Tuning a nanobody against RNA polymerase subunit Rpo6

The target, DNA-directed RNA polymerase subunit Rpo6: MGPPKLTRFERARIVGARALQIAMGAPILIKPSKIPTNPIDIAIEELKRGVLPITIRRTLPDGVTYQDIPIKWLL

The starting nanobody: QVQLVESGGGSAQPGGSLRLSCAVSGSTSGILDVGWFRQAPGKQRELVARIFPFIPQINYADSVKGRFTISRDNGWNTVYLQSNSLKPEDSAVYYCNVVILLGGRALIISYWGQGTQVTVSS

Predicted structure:
């Protein structure tokens, strides 16, 4: 249940989450080409490439039932 | 775990103002966004406003643009909704929502407050 792709809000959350991981020392999952070296731009590129091992919890309208979905299934 | 407590609700006349507060306690590292939602009787919960710490983006429902302003303190311990030019249609229970990365599980999850009632007389 829920949309088959990441929403714009979910994308913003994932970029923020990955930037935090990178700031805490997580290894970068792509080779950054030349210019963008800041964590936000790296996270955006990693998301585009579908390499992020992040899960998002989607809660159904009842407020109790949820699904934990690896984000690669929603790209 | 985080806990969210809304306050600042109450009664207002049309054209009046209320300032809602959401106190965020517990582990607040990893906050990805904070939002205000509202639910009137017989209606679905709807987004009112959302703010993100890591991108310069603030989103408002069309029905509140120009009248409501979301803000926060520097530490993200309190998030505010300044609600001006209130209308009877703004009457609802207002909920705070926080979305957090649980770093040890690489999981993005949300938490909700208990809500605060806003009543604008017709």
């Amino acid at each position: 249940m829920g949309p088959p792709k990441l929403t714009r809000f979910e994308r913003a959350r994932i970029v923020g989450a990955r930037a935090l991981q990178i700031a805490m020392g997580a290894p970068i999952l792509i080779k950054p080409s030349k210019i963008p070296t800041n964590p936000i731009d790296i996270a955006i590129e990693e998301l585009k490439r579908g390499v992020l091992p992040i899960t998002i919890r989607r809660t159904l309208p009842d407020g109790v039932t949820y699904q934990d979905i690896p984000i690669k299934w929603l790209l | 775990q985080v806990q969210l407590v809304e306050s600042g609700g109450g009664s207002a006349q049309p054209g009046g103002s209320l300032r809602l507060s959401c106190a965020v306690s517990g582990s607040t590292s990893g906050i990805l966004d904070v939002g205000w939602f509202r639910q009137a009787p017989g209606k679905q919960r709807e987004l009112v406003a959302r703010i993100f710490p890591f991108i310069p983006q603030i989103n408002y429902a069309d029905s509140v643009k120009g009248r409501f302003t979301i803000s926060r303190d520097n530490g993200w311990n309190t998030v505010y909704l300044q609600s001006n030019s209130l209308k009877p249609e703004d009457s609802a229970v207002y909920y705070c929502n926080v979305v957090i990365l649980l770093g040890g599980r690489a999981l993005i999850i949300s938490y909700w407050g208990q809500g605060t009632q806003v009543t604008v007389s017709s």

The site combines a target helix, running from F9 to M24, with a strand from I54 to R57. The nanobody's CDR1 and CDR2 loops face the helix, while CDR3 reaches both helix and strand. Numbering is sequential along each chain and follows no antibody scheme.

All structures and binding effects here are computed, and none has been tested experimentally. Each round makes a substitution in the current lead, the best design so far, and is judged against it.

Round 1. Q: Does R50K sacrifice predicted binding strength? A: No, it stays about the same. In CDR2, arginine and lysine both pack against the target's F9 and hold a positive charge near its R13. The swap preserves contact and likely repulsion alike, and the lead keeps R50.

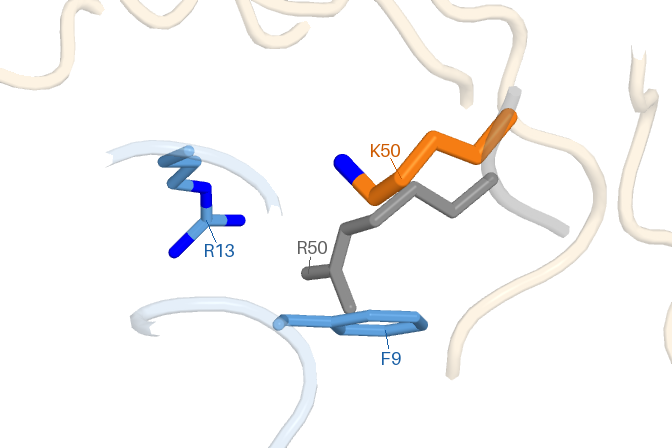
R50K beside target F9 and R13, with the old side chain in gray, the new one in orange and target residues in blue. Each close-up shows one of several predicted models, with close polar atoms joined by dashes; only those that persist from model to model count as bonds in the text.

Round 2. Q: Is D33M predicted to strengthen or weaken binding? A: To weaken it greatly. D33 in CDR1 rests against the target's R13 and forms a salt bridge with it. Neutral methionine cannot supply that pairing, which may be why the variant finds no reliable binding position. D33 stays.

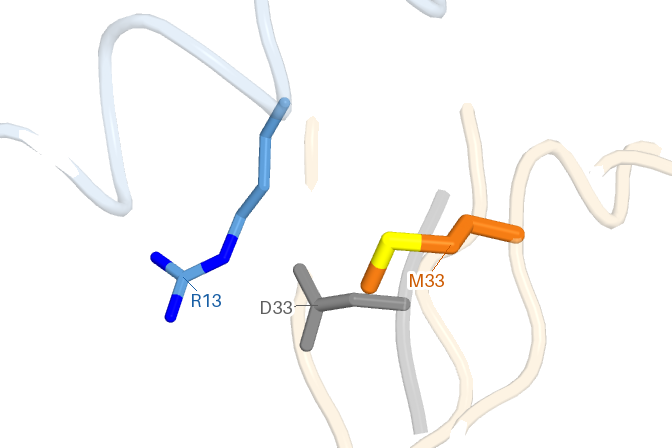
D33M with target R13.

Round 3. Q: What does L101V do to complex formation? A: It is predicted to disfavour it strongly. L101 in CDR3 lies against A17 and Q21 of the target helix. With valine, the modelled complex becomes uncertain. The shorter side chain probably cannot reach far enough to cover this patch, and it is dropped.

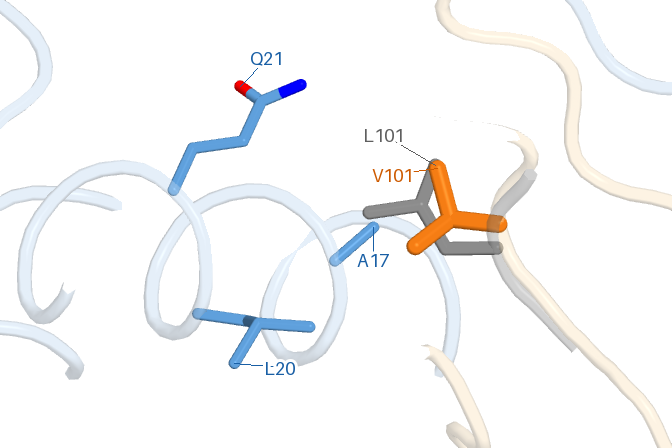
L101V with target A17, L20 and Q21.

Round 4. Q: Does L107W cost any binding strength? A: Yes, a great deal is predicted to be lost. L107 in CDR3 lies along the target strand, touching T55, I56 and R57. The tryptophan variant has no dependable fit. Its large ring may disturb the neighbouring backbone hydrogen bonds between CDR3 and the strand. The lead is unchanged.

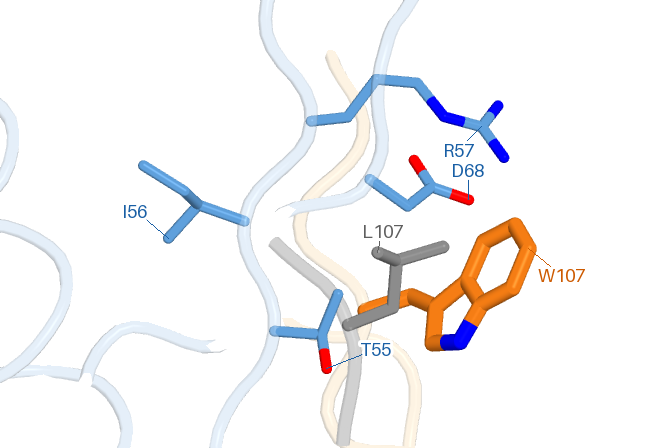
L107W with target T55, I56, R57 and D68.

Round 5. Q: Should we expect stronger or weaker binding from I108A? A: Much weaker. I108 in CDR3 nestles between the target's helix (R13, I14, A17) and strand (I54, I56), while its backbone hydrogen-bonds to T55 and R57. The alanine variant cannot be placed with confidence, plausibly because a methyl group leaves this largely hydrophobic space unfilled. Isoleucine remains.

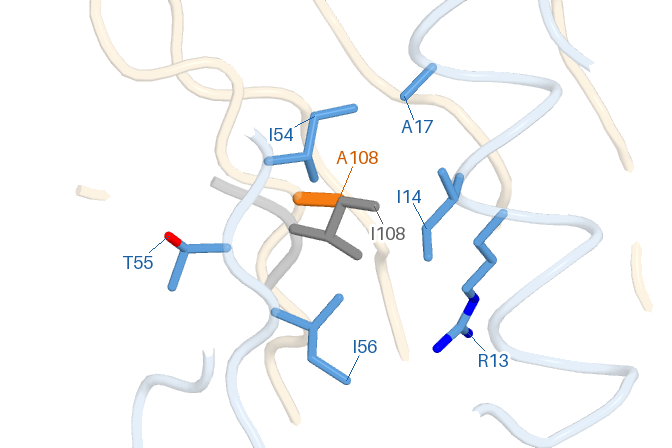
I108A with target R13, I14, A17, I54, T55 and I56.

Round 6. Q: How does R105L affect complex formation? A: The complex is predicted to be strongly disfavoured. R105 in CDR3 sits near the target's R57, so removing its positive charge might seem helpful. Yet leucine leaves the binding arrangement unresolved. The contacts do not explain this, and R105 is retained.

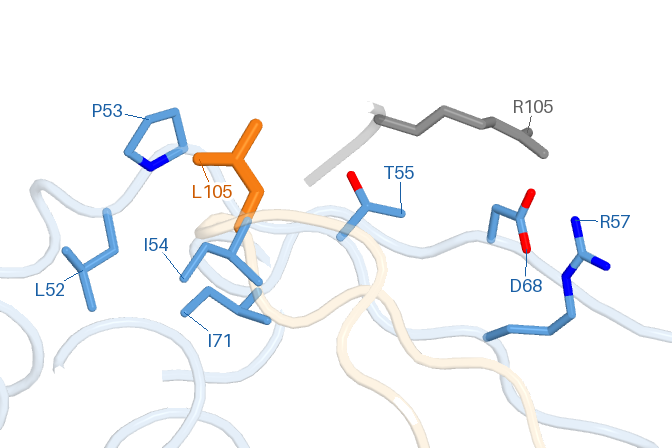
R105L laid onto the earlier design's pose, near target residues including T55, R57 and D68.

Round 7. Q: Does L101F give up binding strength? A: No, predicted strength improves. Phenylalanine meets the same target residues as leucine, A17 and Q21. Read alongside the valine result, this suggests that the patch rewards a larger hydrophobic side chain that covers more of the helix. L101F enters the lead.

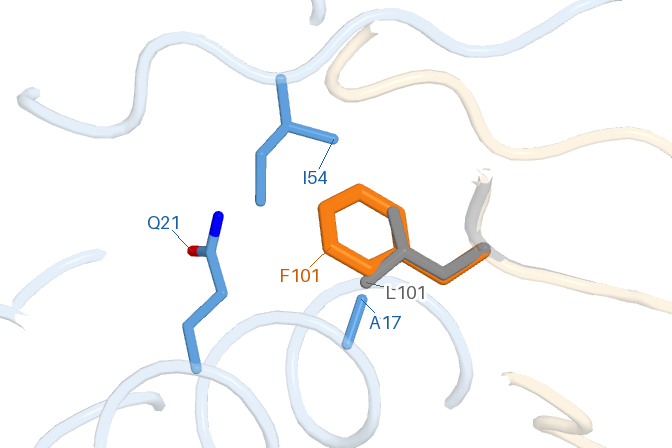
L101F with target A17, Q21 and I54.

Round 8. Q: Is L107E predicted to tighten or loosen binding? A: To loosen it sharply. In the current lead, L107 touches the target's T55 and R57. Glutamate could in principle pair with that arginine, but no convincing complex emerges. With tryptophan also faring badly, this position seems to need both leucine's moderate size and its nonpolar character. Leucine stays.

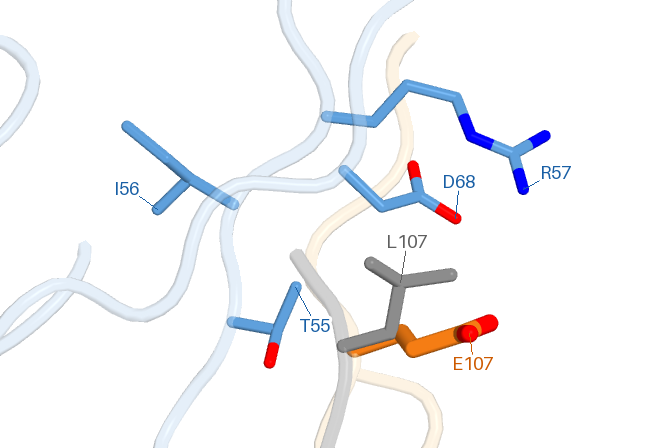
L107E laid onto the earlier design's pose, with target T55, I56, R57 and D68.

Round 9. Q: What is the outlook for complex formation with L32K? A: It is predicted to be far less favourable. L32 in CDR1 covers R13, G16 and A17 on the target helix, whereas the lysine variant has no well-defined placement. A positive charge probably suits neither the small nonpolar residues nor the adjacent arginine. The lead keeps L32.

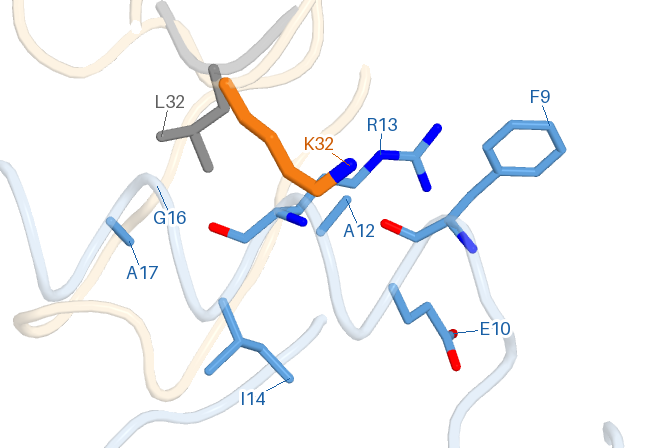
L32K laid onto the earlier design's pose, near target residues including R13, G16 and A17.

Round 10. Q: Does G103L sacrifice binding strength? A: No, binding is predicted to get stronger. G103 in CDR3 has no side chain and makes no consistent contact with the target. Leucine reaches the target's Q21, and this added packing is the likely source of the gain. G103L joins L101F in the lead.

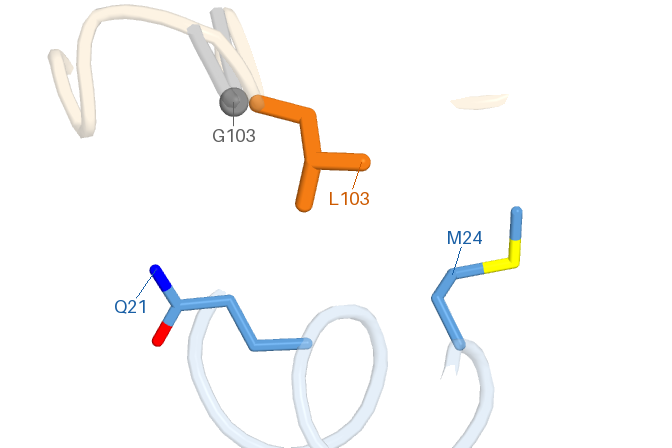
G103L with target Q21 and M24.

Round 11. Q: Is G104R expected to strengthen or weaken binding? A: Neither; predicted binding is about the same. At this next position along CDR3, neither glycine nor arginine keeps in touch with the target. The new charge apparently has no partner, and it is not carried forward.

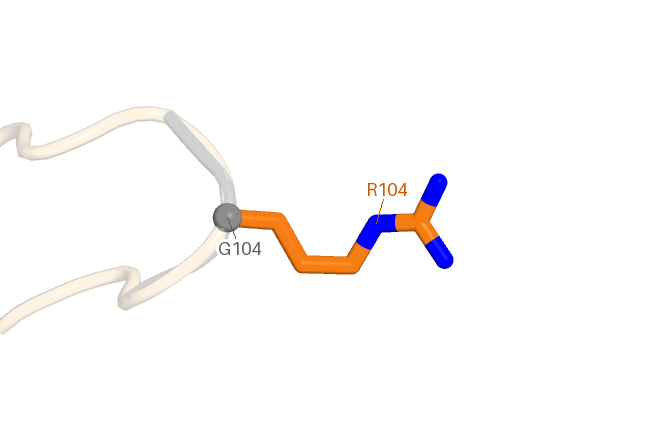
G104R, with no target residue close enough to draw.

Round 12. Q: What effect does S110D have on complex formation? A: Essentially none is predicted. Serine at this CDR3 position has no lasting contact with the target, and aspartate gains none. An acid seems to offer little without a positive group in reach, so S110 remains.

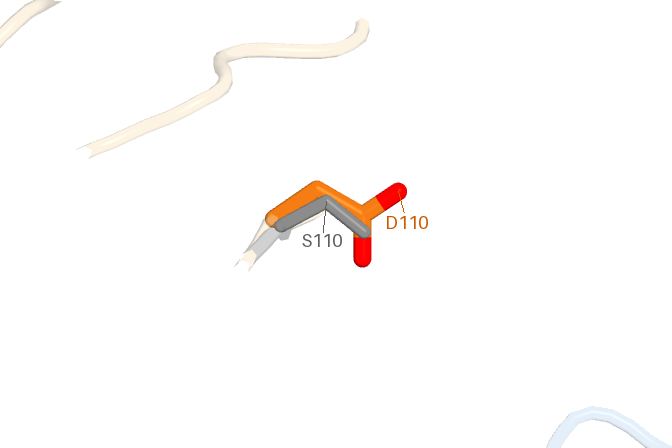
S110D, with no target residue near enough to show.

Round 13. Q: Does I109Q come at a cost in binding? A: Yes, predicted strength falls. I109 in CDR3 leans on the target's R57, and glutamine does too. Arginine has a hydrocarbon stem beneath its charged tip, and branched, nonpolar isoleucine may fit against it better than a flexible amide. Isoleucine is kept.

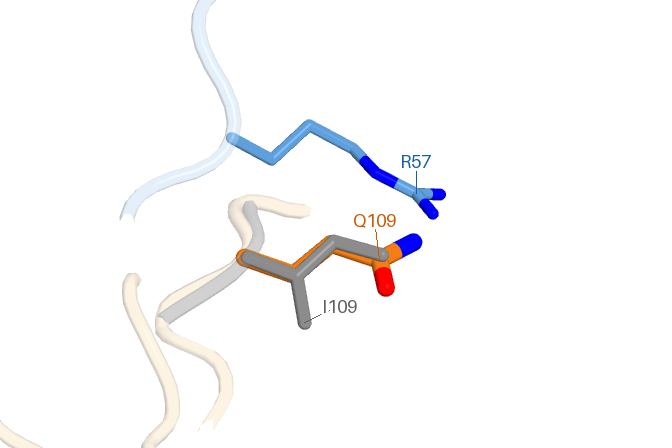
I109Q with target R57.

Round 14. Q: Is the F54S variant predicted to bind more or less strongly? A: Less strongly. F54 in CDR2 covers the target's G16 and L20, and serine loses both contacts. Glycine leaves an open spot on a helix where a flat ring can settle, and small, polar serine probably cannot fill it. F54 stays.

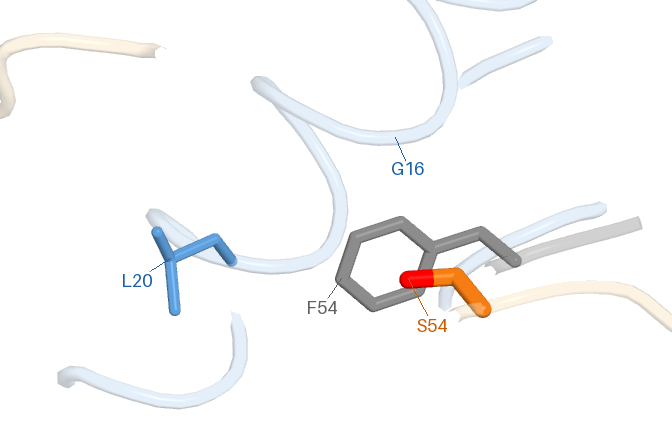
F54S with target G16 and L20.

Round 15. Q: How does complex formation fare with F52N? A: It is predicted to be favoured. F52 in CDR2 presses against the target's F9 and A12, while asparagine only grazes A12 and R13. The reduced contact does not explain the gain, though a smaller residue might let its neighbours settle more comfortably. F52N is added to the lead.

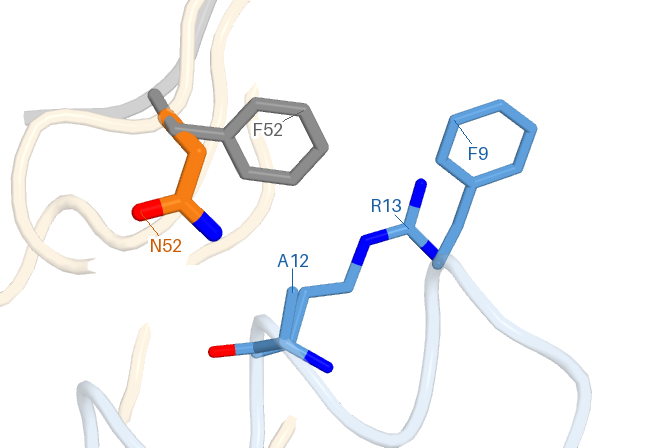
F52N with target F9, A12 and R13.

Round 16. Q: Does I109Y sacrifice binding strength? A: Yes, binding is predicted to weaken. Tyrosine still lies against the target's R57, and elsewhere the nanobody's L47 gains contact with target F9, but that is not enough. As with glutamine, touching R57 seems to matter less than doing so with a compact, nonpolar side chain. I109 stays.

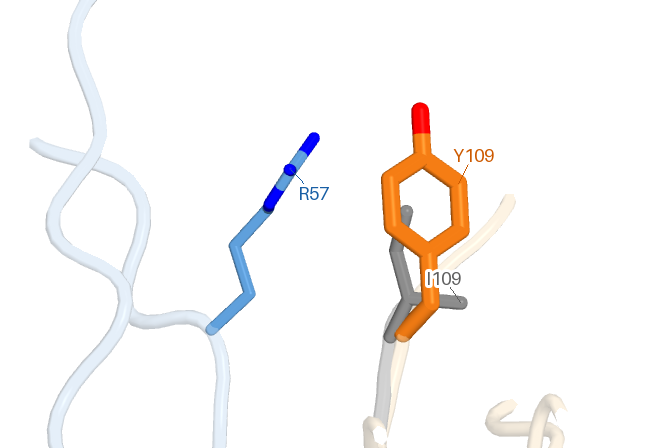
I109Y with target R57.

The best design carries L101F, G103L and F52N. It is predicted to bind far better than the starting nanobody, and its interface is modelled with confidence.

Its sequence: QVQLVESGGGSAQPGGSLRLSCAVSGSTSGILDVGWFRQAPGKQRELVARINPFIPQINYADSVKGRFTISRDNGWNTVYLQSNSLKPEDSAVYYCNVVIFLLGRALIISYWGQGTQVTVSS

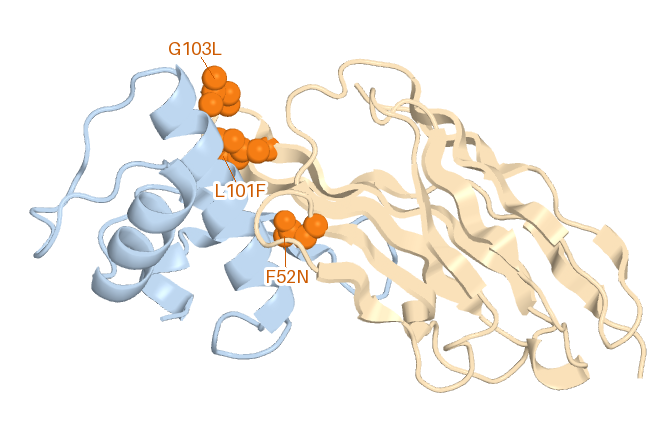
The final complex, with the target in pale blue, the nanobody in pale orange and side chains that differ from the start as orange spheres.

So what does Rpo6 want from a binder? The predictions favour hydrophobic cover along its helix. In the final model, the nanobody's L32 lies over R13, G16 and A17, and its F54 over G16, A19, L20 and nearby I40. Its F101 spans the target's A17, L20, Q21 and I54, while its L103 extends to Q21 and M24. An acid at nanobody position 33 supplies the salt bridge to target R13.

Along the target strand, the models favour medium-sized aliphatic side chains: the nanobody's L107, I108 and I109. I108 fills the space between helix and strand, and its backbone joins that of the nanobody's A106 in hydrogen-bonding to the strand.

The predictions argue against shrinking nanobody positions 54, 101 or 108, losing the acid at 33, placing lysine at 32, or using bulky rings or polar groups at 107 and 109. They also favour arginine over leucine at 105 and asparagine over phenylalanine at 52, preferences that the contacts alone would not suggest. Lysine at 50, arginine at 104 and aspartate at 110 appear tolerated but bring no clear predicted gain.